# Side-chain swaps in a nanobody designed against Cas2

The target is the CRISPR-associated endoribonuclease Cas2 from Balneolaceae.

Target sequence: MWVIVMFDLPVDTKAAIKEANDFRIRIKKDGFMMMQLSVYSRHCPSRENADVHERRIKKILPPDGEVRIMRITDKQFGKMKIFHGKRRKATEKAPKQLQMF

Starting nanobody, numbered sequentially along the chain: QVQLVESGGGSAQPGGSLRLSCAVSGSGFLTDSLGWFRQAPGKQRELVARIKKLWGRTNYADSVKGRFTISRDNGWNTVYLQSNSLKPEDSAVYYCNVVAYPLDLGPLVAYWGQGTQVTVSS

Predicted structure:
């Protein structure tokens, strides 16, 4: 199972940029990896693990902006089509099974 | 390194128009957004307009809504500010702004141009 986080955060002030950077740092420390600008994903080996990581994101939400969270299956993630111009690229692989909460 | 060069500033009469441009050059960064700020004498620098790469969302200061339009080229190498129905209170130094990731995916960094003067006669 993959948890996908998409966000649109304000960057109009030094404080807003700091909040946006703190959010990115915290989700990266929680094992999320950037797929595209403002789109991050994490592999979760179970629904219960995905619940944990969603709760952690909810606790660290920036004061302003929009954050969207969705889940997809490993099959759906593996079927994701990736293009660089007209060339297709392989999808990200699930991490090996040394899972930490 | 990111380089920002503003152009298109100058003098206008009330009700006139100016088109500001900012060339964004350099390598080693991933753009999050492009923006325009302004600072009038004795005032704090304020956001005028911003365009986010994510979904192309725009944000405008209330004082310029309906009069100013932010846009960019397809490559995100140039940001524009079409400034219509200019007022004397629009007189300020206008700064181009880029917020971007370094390629190592470190923290977002704000980059600023040197500014271009816009003067609207009273």
């Amino acid at each position: 199972m993959w948890v996908i986080v998409m966000f649109d955060l304000p960057v109009d002030t030094k404080a807003a940029i700091k909040e946006a950077n703190d959010f990115r740092i915290r989700i990266k420390k929680d094992g999320f990896m950037m797929m595209q600008l403002s789109v991050y994903s994490r592999h979760c080996p179970s629904r219960e693990n995905a619940d944990v990581h969603e709760r952690r994101i909810k606790k660290i939400l920036p004061p302003d902006g929009e954050v969207r969270i969705m889940r997809i299956t490993d099959k759906q993630f593996g079927k994701m089509k990736i293009f660089h111009g007209k060339r297709r690229k392989a999808t990200e692989k699930a991490p090996k099974q040394l899972q930490m909460f | 390194q990111v380089q920002l060069v503003e152009s298109g500033g100058g003098s206008a009469q009330p009700g006139g128009s100016l088109r500001l441009s900012c060339a964004v050059s350099g390598s080693g960064f991933l753009t999050d957004s492009l923006g325009w700020f302004r600072q009038a004498p004795g005032k704090q620098r304020e956001l005028v307009a911003r365009i986010k790469k994510l979904w192309g969302r725009t944000n405008y200061a209330d004082s310029v809504k309906g009069r100013f339009t932010i846009s960019r080229d397809n490559g995100w190498n140039t940001v524009y500010l079409q400034s219509n129905s200019l007022k004397p209170e629009d007189s300020a130094v206008y700064y181009c702004n880029v917020v971007a990731y370094p390629l190592d995916l470190g923290p977002l960094v704000a980059y600023w141009g040197q500014g271009t003067q816009v003067t609207v006669s009273s």

Every structure and every verdict on binding here is a computed prediction, not a measurement.

## 1. A110L

The swap A110L, in the nanobody's CDR3, underperforms the starting design in silico. Leucine adds hydrophobic bulk, but neither version has a reliable placement on Cas2, so contacts cannot explain the decline.

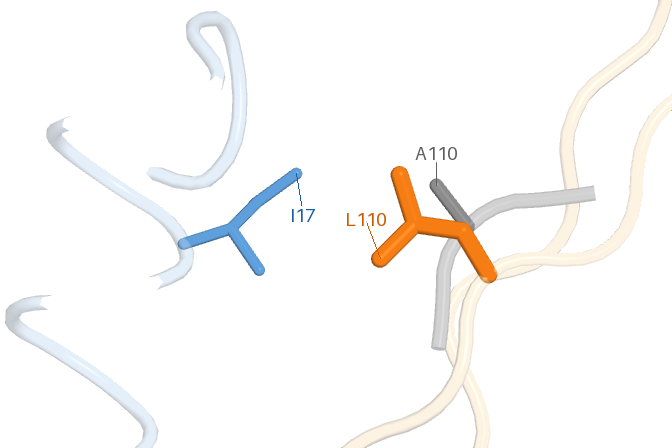
A110L near Cas2 I17, with the old side chain gray, the new one orange and the target's residues blue. These views use one predicted model apiece and draw its polar contacts as dashes; the text follows the consensus of the predictions, so the two can differ.

## 2. T31I

With T31I in CDR1, predicted affinity stays about the same. A hydroxyl gives way to a greasier branch, and the binding arrangement remains unresolved.

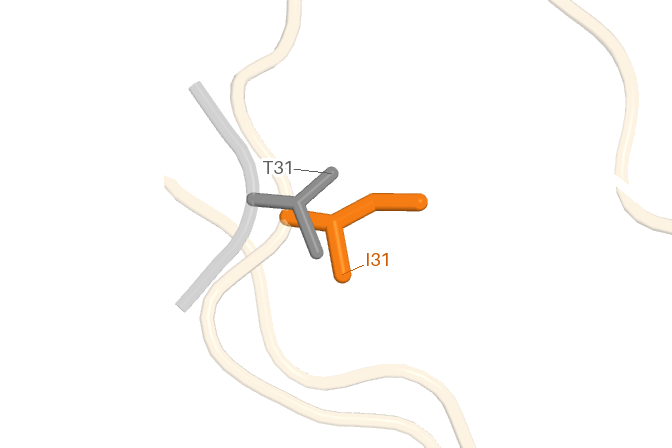
T31I, with no target residue close enough to be drawn.

## 3. P102I

P102I in CDR3 is computed to be roughly neutral. Removing proline generally frees the backbone, but the nanobody still finds no convincing position on the target.

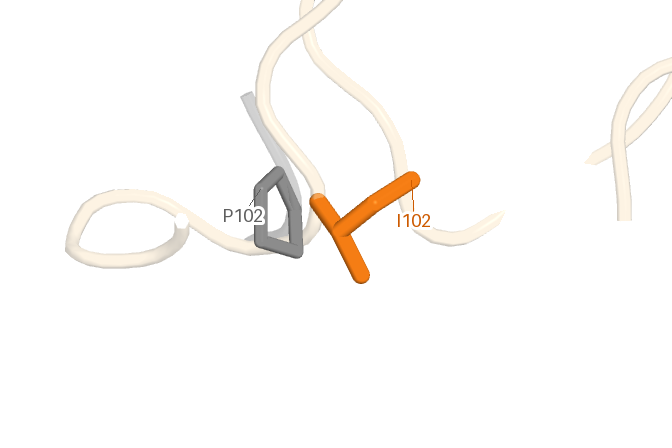
P102I, with no Cas2 residue near enough to appear.

## 4. D32S

D32S in CDR1 is predicted to weaken binding. Serine is shorter and lacks aspartate's negative charge. With docking uncertain before and after, the loss cannot be traced to a contact.

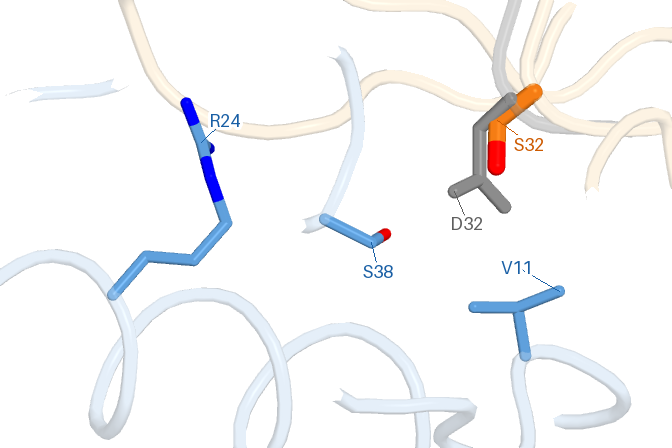
D32S with Cas2 V11, R24 and S38.

## 5. T31W

The modelled interaction gets weaker with T31W in CDR1. Isoleucine was tolerated here, so the much larger indole may be harder to accommodate, though there is no dependable complex to check this against. The starting design remains the current lead.

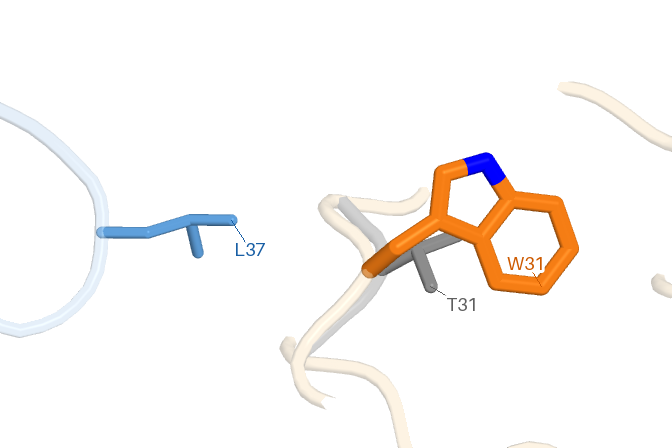
T31W beside Cas2 L37.

## 6. Y101L

Y101L in CDR3 outperforms the current lead in silico by a wide margin. A well-defined complex now appears, with the nanobody's L101 resting against Cas2 M34, in a strand, and L37, in a loop. Leucine plausibly suits these nonpolar neighbors, although the unresolved tyrosine version allows no direct comparison of contacts. This variant becomes the current lead.

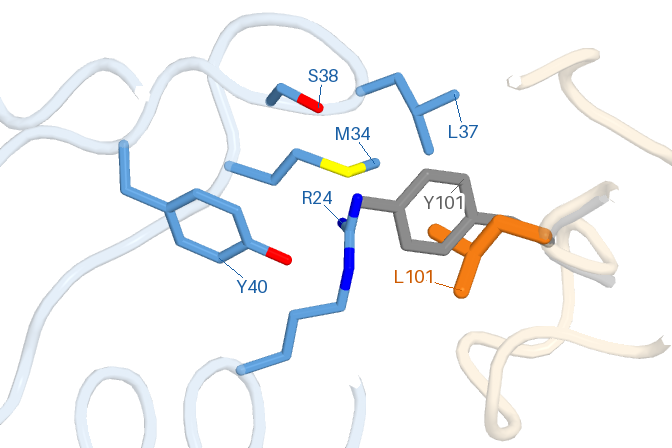
Y101L among Cas2 R24, M34, L37, S38 and Y40.

## 7. T31F/D32V

Predicted affinity is far lower with the CDR1 pair T31F/D32V. The nanobody's F31 only grazes Cas2 L37, as threonine did. Its D32 lay against L37, whereas V32 lies against the target's V11.

Elsewhere, the nanobody's L30 and L101 both lose L37, and its R50 shifts its packing from Cas2 V11 to D12. Uncovering L37 is a likely cost, but the blame cannot be divided between the swaps.

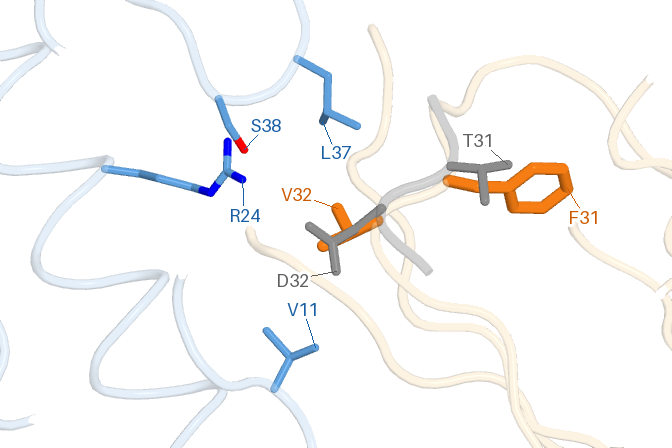
T31F/D32V with Cas2 V11, R24, L37 and S38.

## 8. V99T

V99T in CDR3 is computed to be strongly unfavorable. Both side chains touch Cas2 V11, but threonine puts a hydroxyl where valine has a methyl. Holding a polar group against a hydrophobic neighbor may cost hydration without repaying it. The backbone hydrogen bond from the nanobody's L105 to Cas2 K28 also disappears.

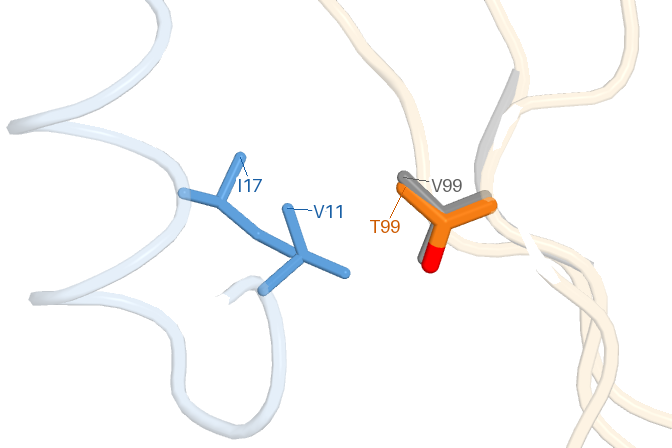
V99T near Cas2 V11 and I17.

## 9. R57S/V99A

Combining R57S in CDR2 with V99A in CDR3 is predicted to weaken binding greatly. The nanobody's R57 formed salt bridges with Cas2 D8 and E66, despite sitting near the positive R68. Serine keeps only a hydrogen bond to D8. Alanine still meets the target's V11, but has less surface to offer.

The surroundings shift too: the nanobody's K52, L54 and W55 gain packing with Cas2 D8, V39 and M6, respectively, while its L54 leaves D8, L105 loses K28 and P107 loses N21. Lost charge pairing and thinner hydrophobic cover could both contribute.

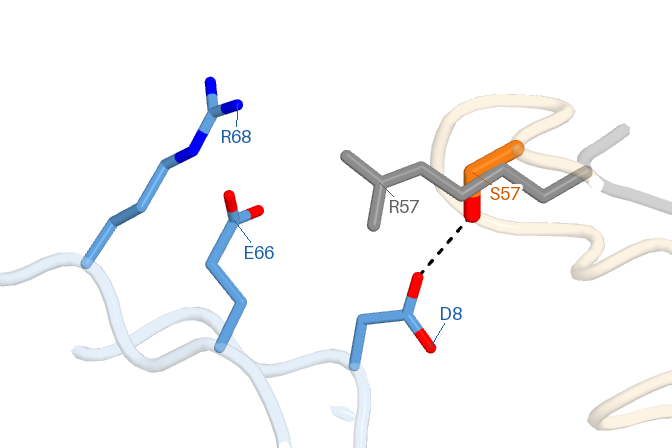
R57S with Cas2 D8, E66 and R68.

## 10. K52E/L54F

The CDR2 variant K52E/L54F underperforms in silico. The nanobody's K52 made a salt bridge with Cas2 D8 and a hydrogen bond to the backbone of L9. Glutamate loses both and brings a negative charge close to D8.

Position 54 trades the target's D8 for S38 and V39. The nanobody's W55 gains contact with Cas2 M6 and D8 and a hydrogen bond to the F7 backbone, while its L105 lets go of K28. Charge reversal is the natural suspect, although it is not tested alone.

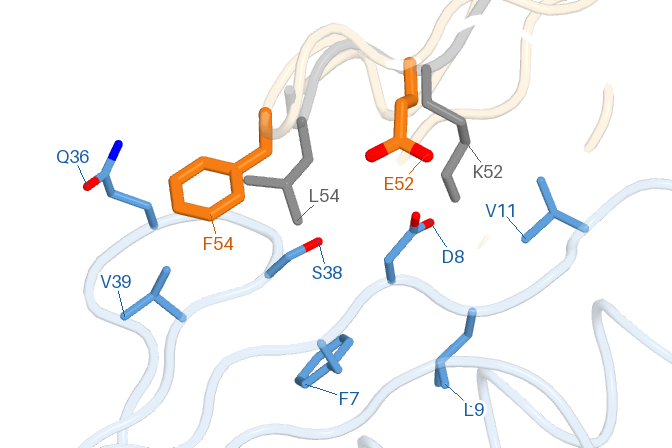
K52E/L54F with Cas2 F7, D8, L9, V11, Q36, S38 and V39.

## 11. R50K/K52H

Predicted affinity is lower for R50K/K52H, also in CDR2. The nanobody's R50 lay against Cas2 V11 and formed a salt bridge with D12. Lysine keeps the packing but not the bridge, despite its positive charge. Histidine at 52, shorter and mostly neutral, merely brushes the target's D8, L9 and V11.

The nanobody's D32 gains a salt bridge with Cas2 R24 and its W55 reaches M6, while its L54 loses D8 and L105 loses K28. The result suggests that the target's aspartates need partners of suitable reach and shape as well as charge.

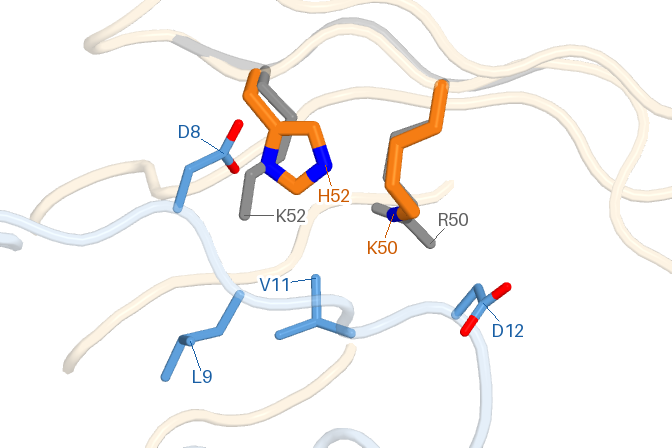
R50K/K52H facing Cas2 D8, L9, V11 and D12.

## 12. L108Y

The modelled interaction gets much weaker with L108Y in CDR3. The nanobody's L108 nestled against the helical Cas2 residues N21 and R24, with a backbone hydrogen bond to N21. With tyrosine, the complex can no longer be modelled reliably. The large, rigid ring may not fit where CDR3 meets this helix.

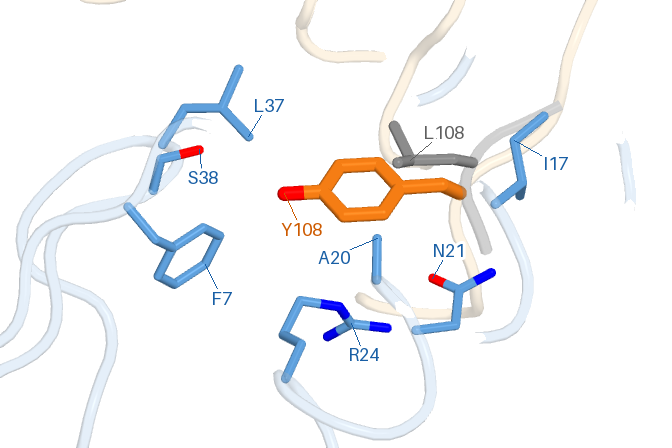
L108Y with Cas2 F7, I17, A20, N21, R24, L37 and S38.

## 13. P107A/L108E

P107A/L108E in CDR3 is computed to be unfavorable. The nanobody's E108 keeps the backbone hydrogen bond to Cas2 N21 and the contact with R24, even adding a salt bridge to R24. However, it no longer lies snugly against N21, and alanine at 107 only skims that residue where proline sat against it.

The nanobody's V99 gains Cas2 I17, and its L105 loses K28. An exposed salt bridge competes with water and may not make up for the looser fit around N21.

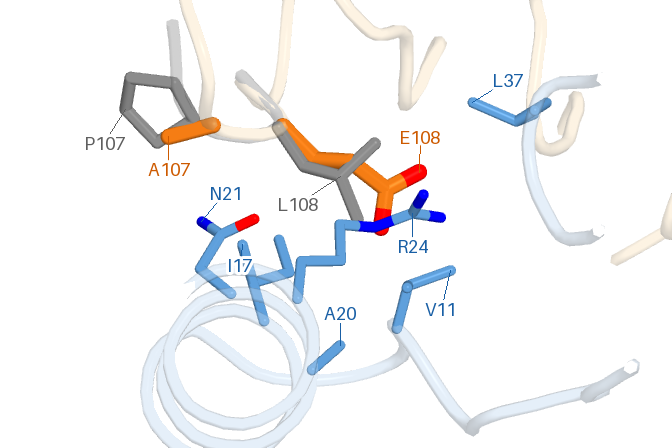
P107A/L108E with Cas2 V11, I17, A20, N21, R24 and L37.

## 14. N59Y/P107K

N59Y in CDR2 together with P107K in CDR3 is predicted to strengthen binding. The nanobody's N59 hardly reached Cas2 D12, whereas the longer tyrosine hydrogen-bonds to D8. Lysine at 107 makes only slight contact with the target's N21, giving up proline's packing.

The nanobody's L101 loses Cas2 M34, and its L105 loses the bond to K28, so that recurring loss need not be decisive. The new bond to D8 may help, but neither swap is isolated. Both are carried into the current lead.

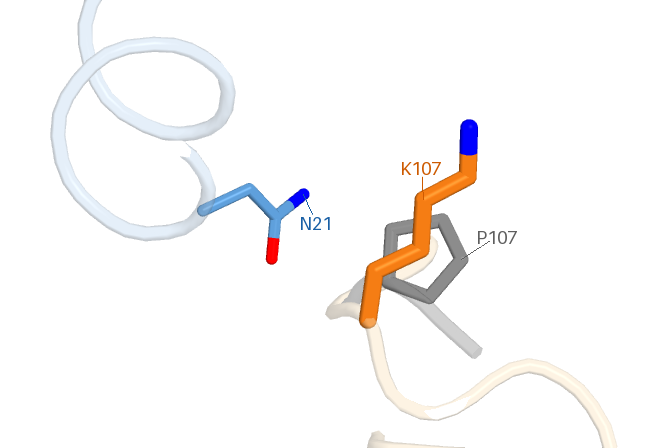
P107K beside Cas2 N21.

## 15. L101Y

Predicted affinity is higher with L101Y, which restores the original CDR3 tyrosine. In the current lead, the nanobody's L101 rests only on Cas2 L37. Tyrosine keeps that contact, reaches M34 and hydrogen-bonds to K28.

This reverses the preference seen in variant 6. The backgrounds differ by N59Y/P107K, which apparently lets the ring and its hydroxyl be put to use, though the contacts do not reveal how. Y101 is kept in the current lead.

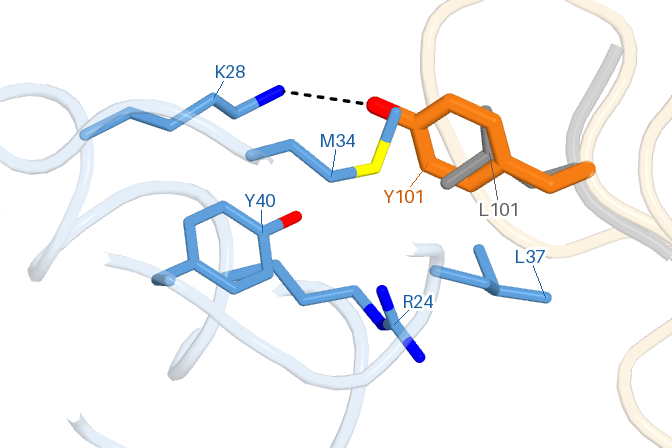
L101Y among Cas2 R24, K28, M34, L37 and Y40.

## 16. R50H/G106R

With R50H in CDR2 and G106R in CDR3, the modelled interaction gets weaker. Histidine gives up arginine's packing with Cas2 V11 and its salt bridge with D12, retaining only a faint touch on D12. The nanobody's G106 made a backbone hydrogen bond to the target's K28, which R106 only grazes. Glycine may permit a backbone shape that arginine resists, but either swap could account for the decline.

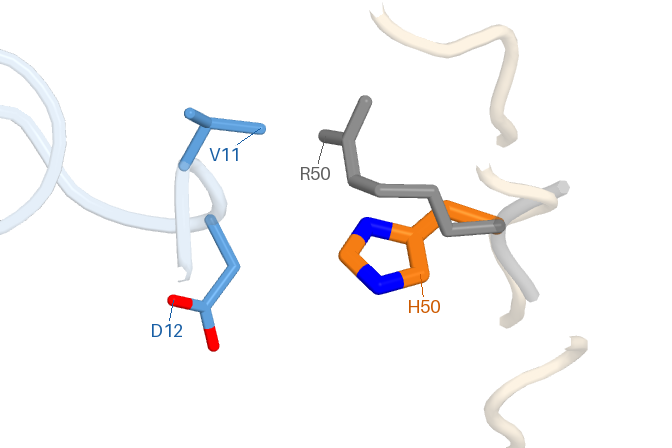
R50H near Cas2 V11 and D12.

## 17. L54R

L54R in CDR2 leaves predicted affinity essentially unchanged. The nanobody's L54 lay against Cas2 D8. Arginine forms no salt bridge with that acid and instead brushes the target's F7, Q36, S38 and V39. The swap is not kept.

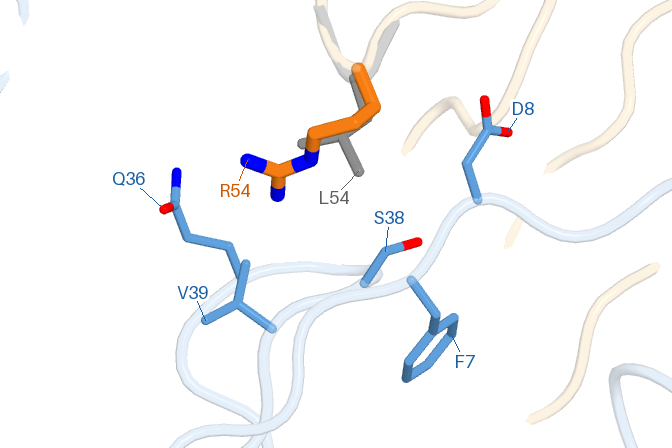
L54R with Cas2 F7, D8, Q36, S38 and V39.

## 18. L54Y

L54Y performs about as well as the current lead in silico. Tyrosine settles against Cas2 L37 and S38, while the nanobody's neighboring W55 takes over the packing with D8. Together with the arginine result, this suggests a tolerant position. Leucine stays.

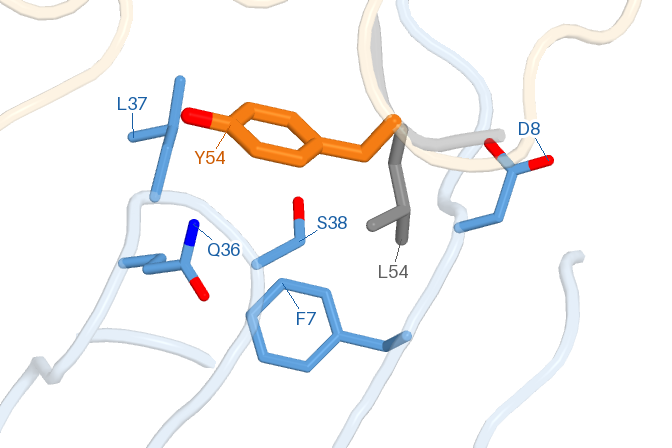
L54Y with Cas2 F7, D8, Q36, L37 and S38.

## The final design

Variant 15 is the best overall, with a confidently modelled interface and far higher predicted affinity than the start. Because position 101 returns to tyrosine, it differs from the starting nanobody only by N59Y/P107K. Neither Y59 nor K107 is a prominent contact in the final model, so their benefit may be indirect.

Final sequence: QVQLVESGGGSAQPGGSLRLSCAVSGSGFLTDSLGWFRQAPGKQRELVARIKKLWGRTYYADSVKGRFTISRDNGWNTVYLQSNSLKPEDSAVYYCNVVAYPLDLGKLVAYWGQGTQVTVSS

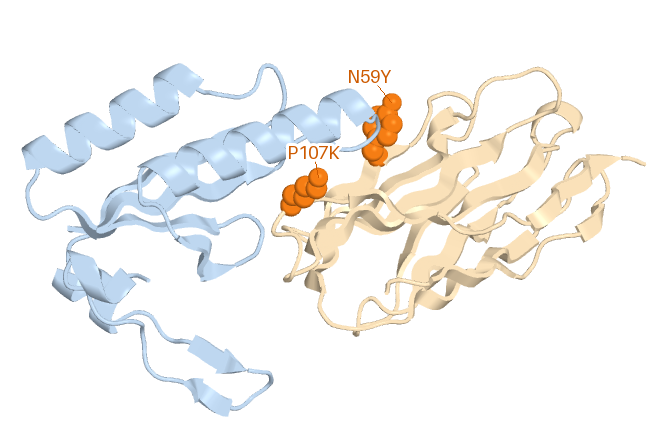
The whole final complex, with Cas2 pale blue, the nanobody pale orange and the side chains that differ from the start as orange spheres.

## What Cas2 wants from a binder

The predictions favor long, positively charged CDR2 side chains opposite the target's acids: R50 for Cas2 D12, K52 for D8 and the L9 backbone, and R57 for D8 and E66. The nanobody's framework residues F37 and L47 also flank D12, and its W55 lies against Cas2 R68, though these positions are untested.

They also favor nonpolar cover, with the nanobody's V99 on Cas2 V11 and its L30 on L37. Alongside Y59 and K107, tyrosine is preferred at 101, spanning the target's M34 and L37 and bonding to K28. Against the target's helix, the nanobody's G106 offers its backbone to K28, and a leucine at 108 fits N21 and R24. Position 54 accepts leucine, arginine or tyrosine about equally.

The clearest things to avoid, by these predictions, are a polar threonine at 99 and a bulky tyrosine at 108. Variants that uncover Cas2 L37 or remove the salt bridges from CDR2 are also computed to be unfavorable, although that evidence comes from paired swaps.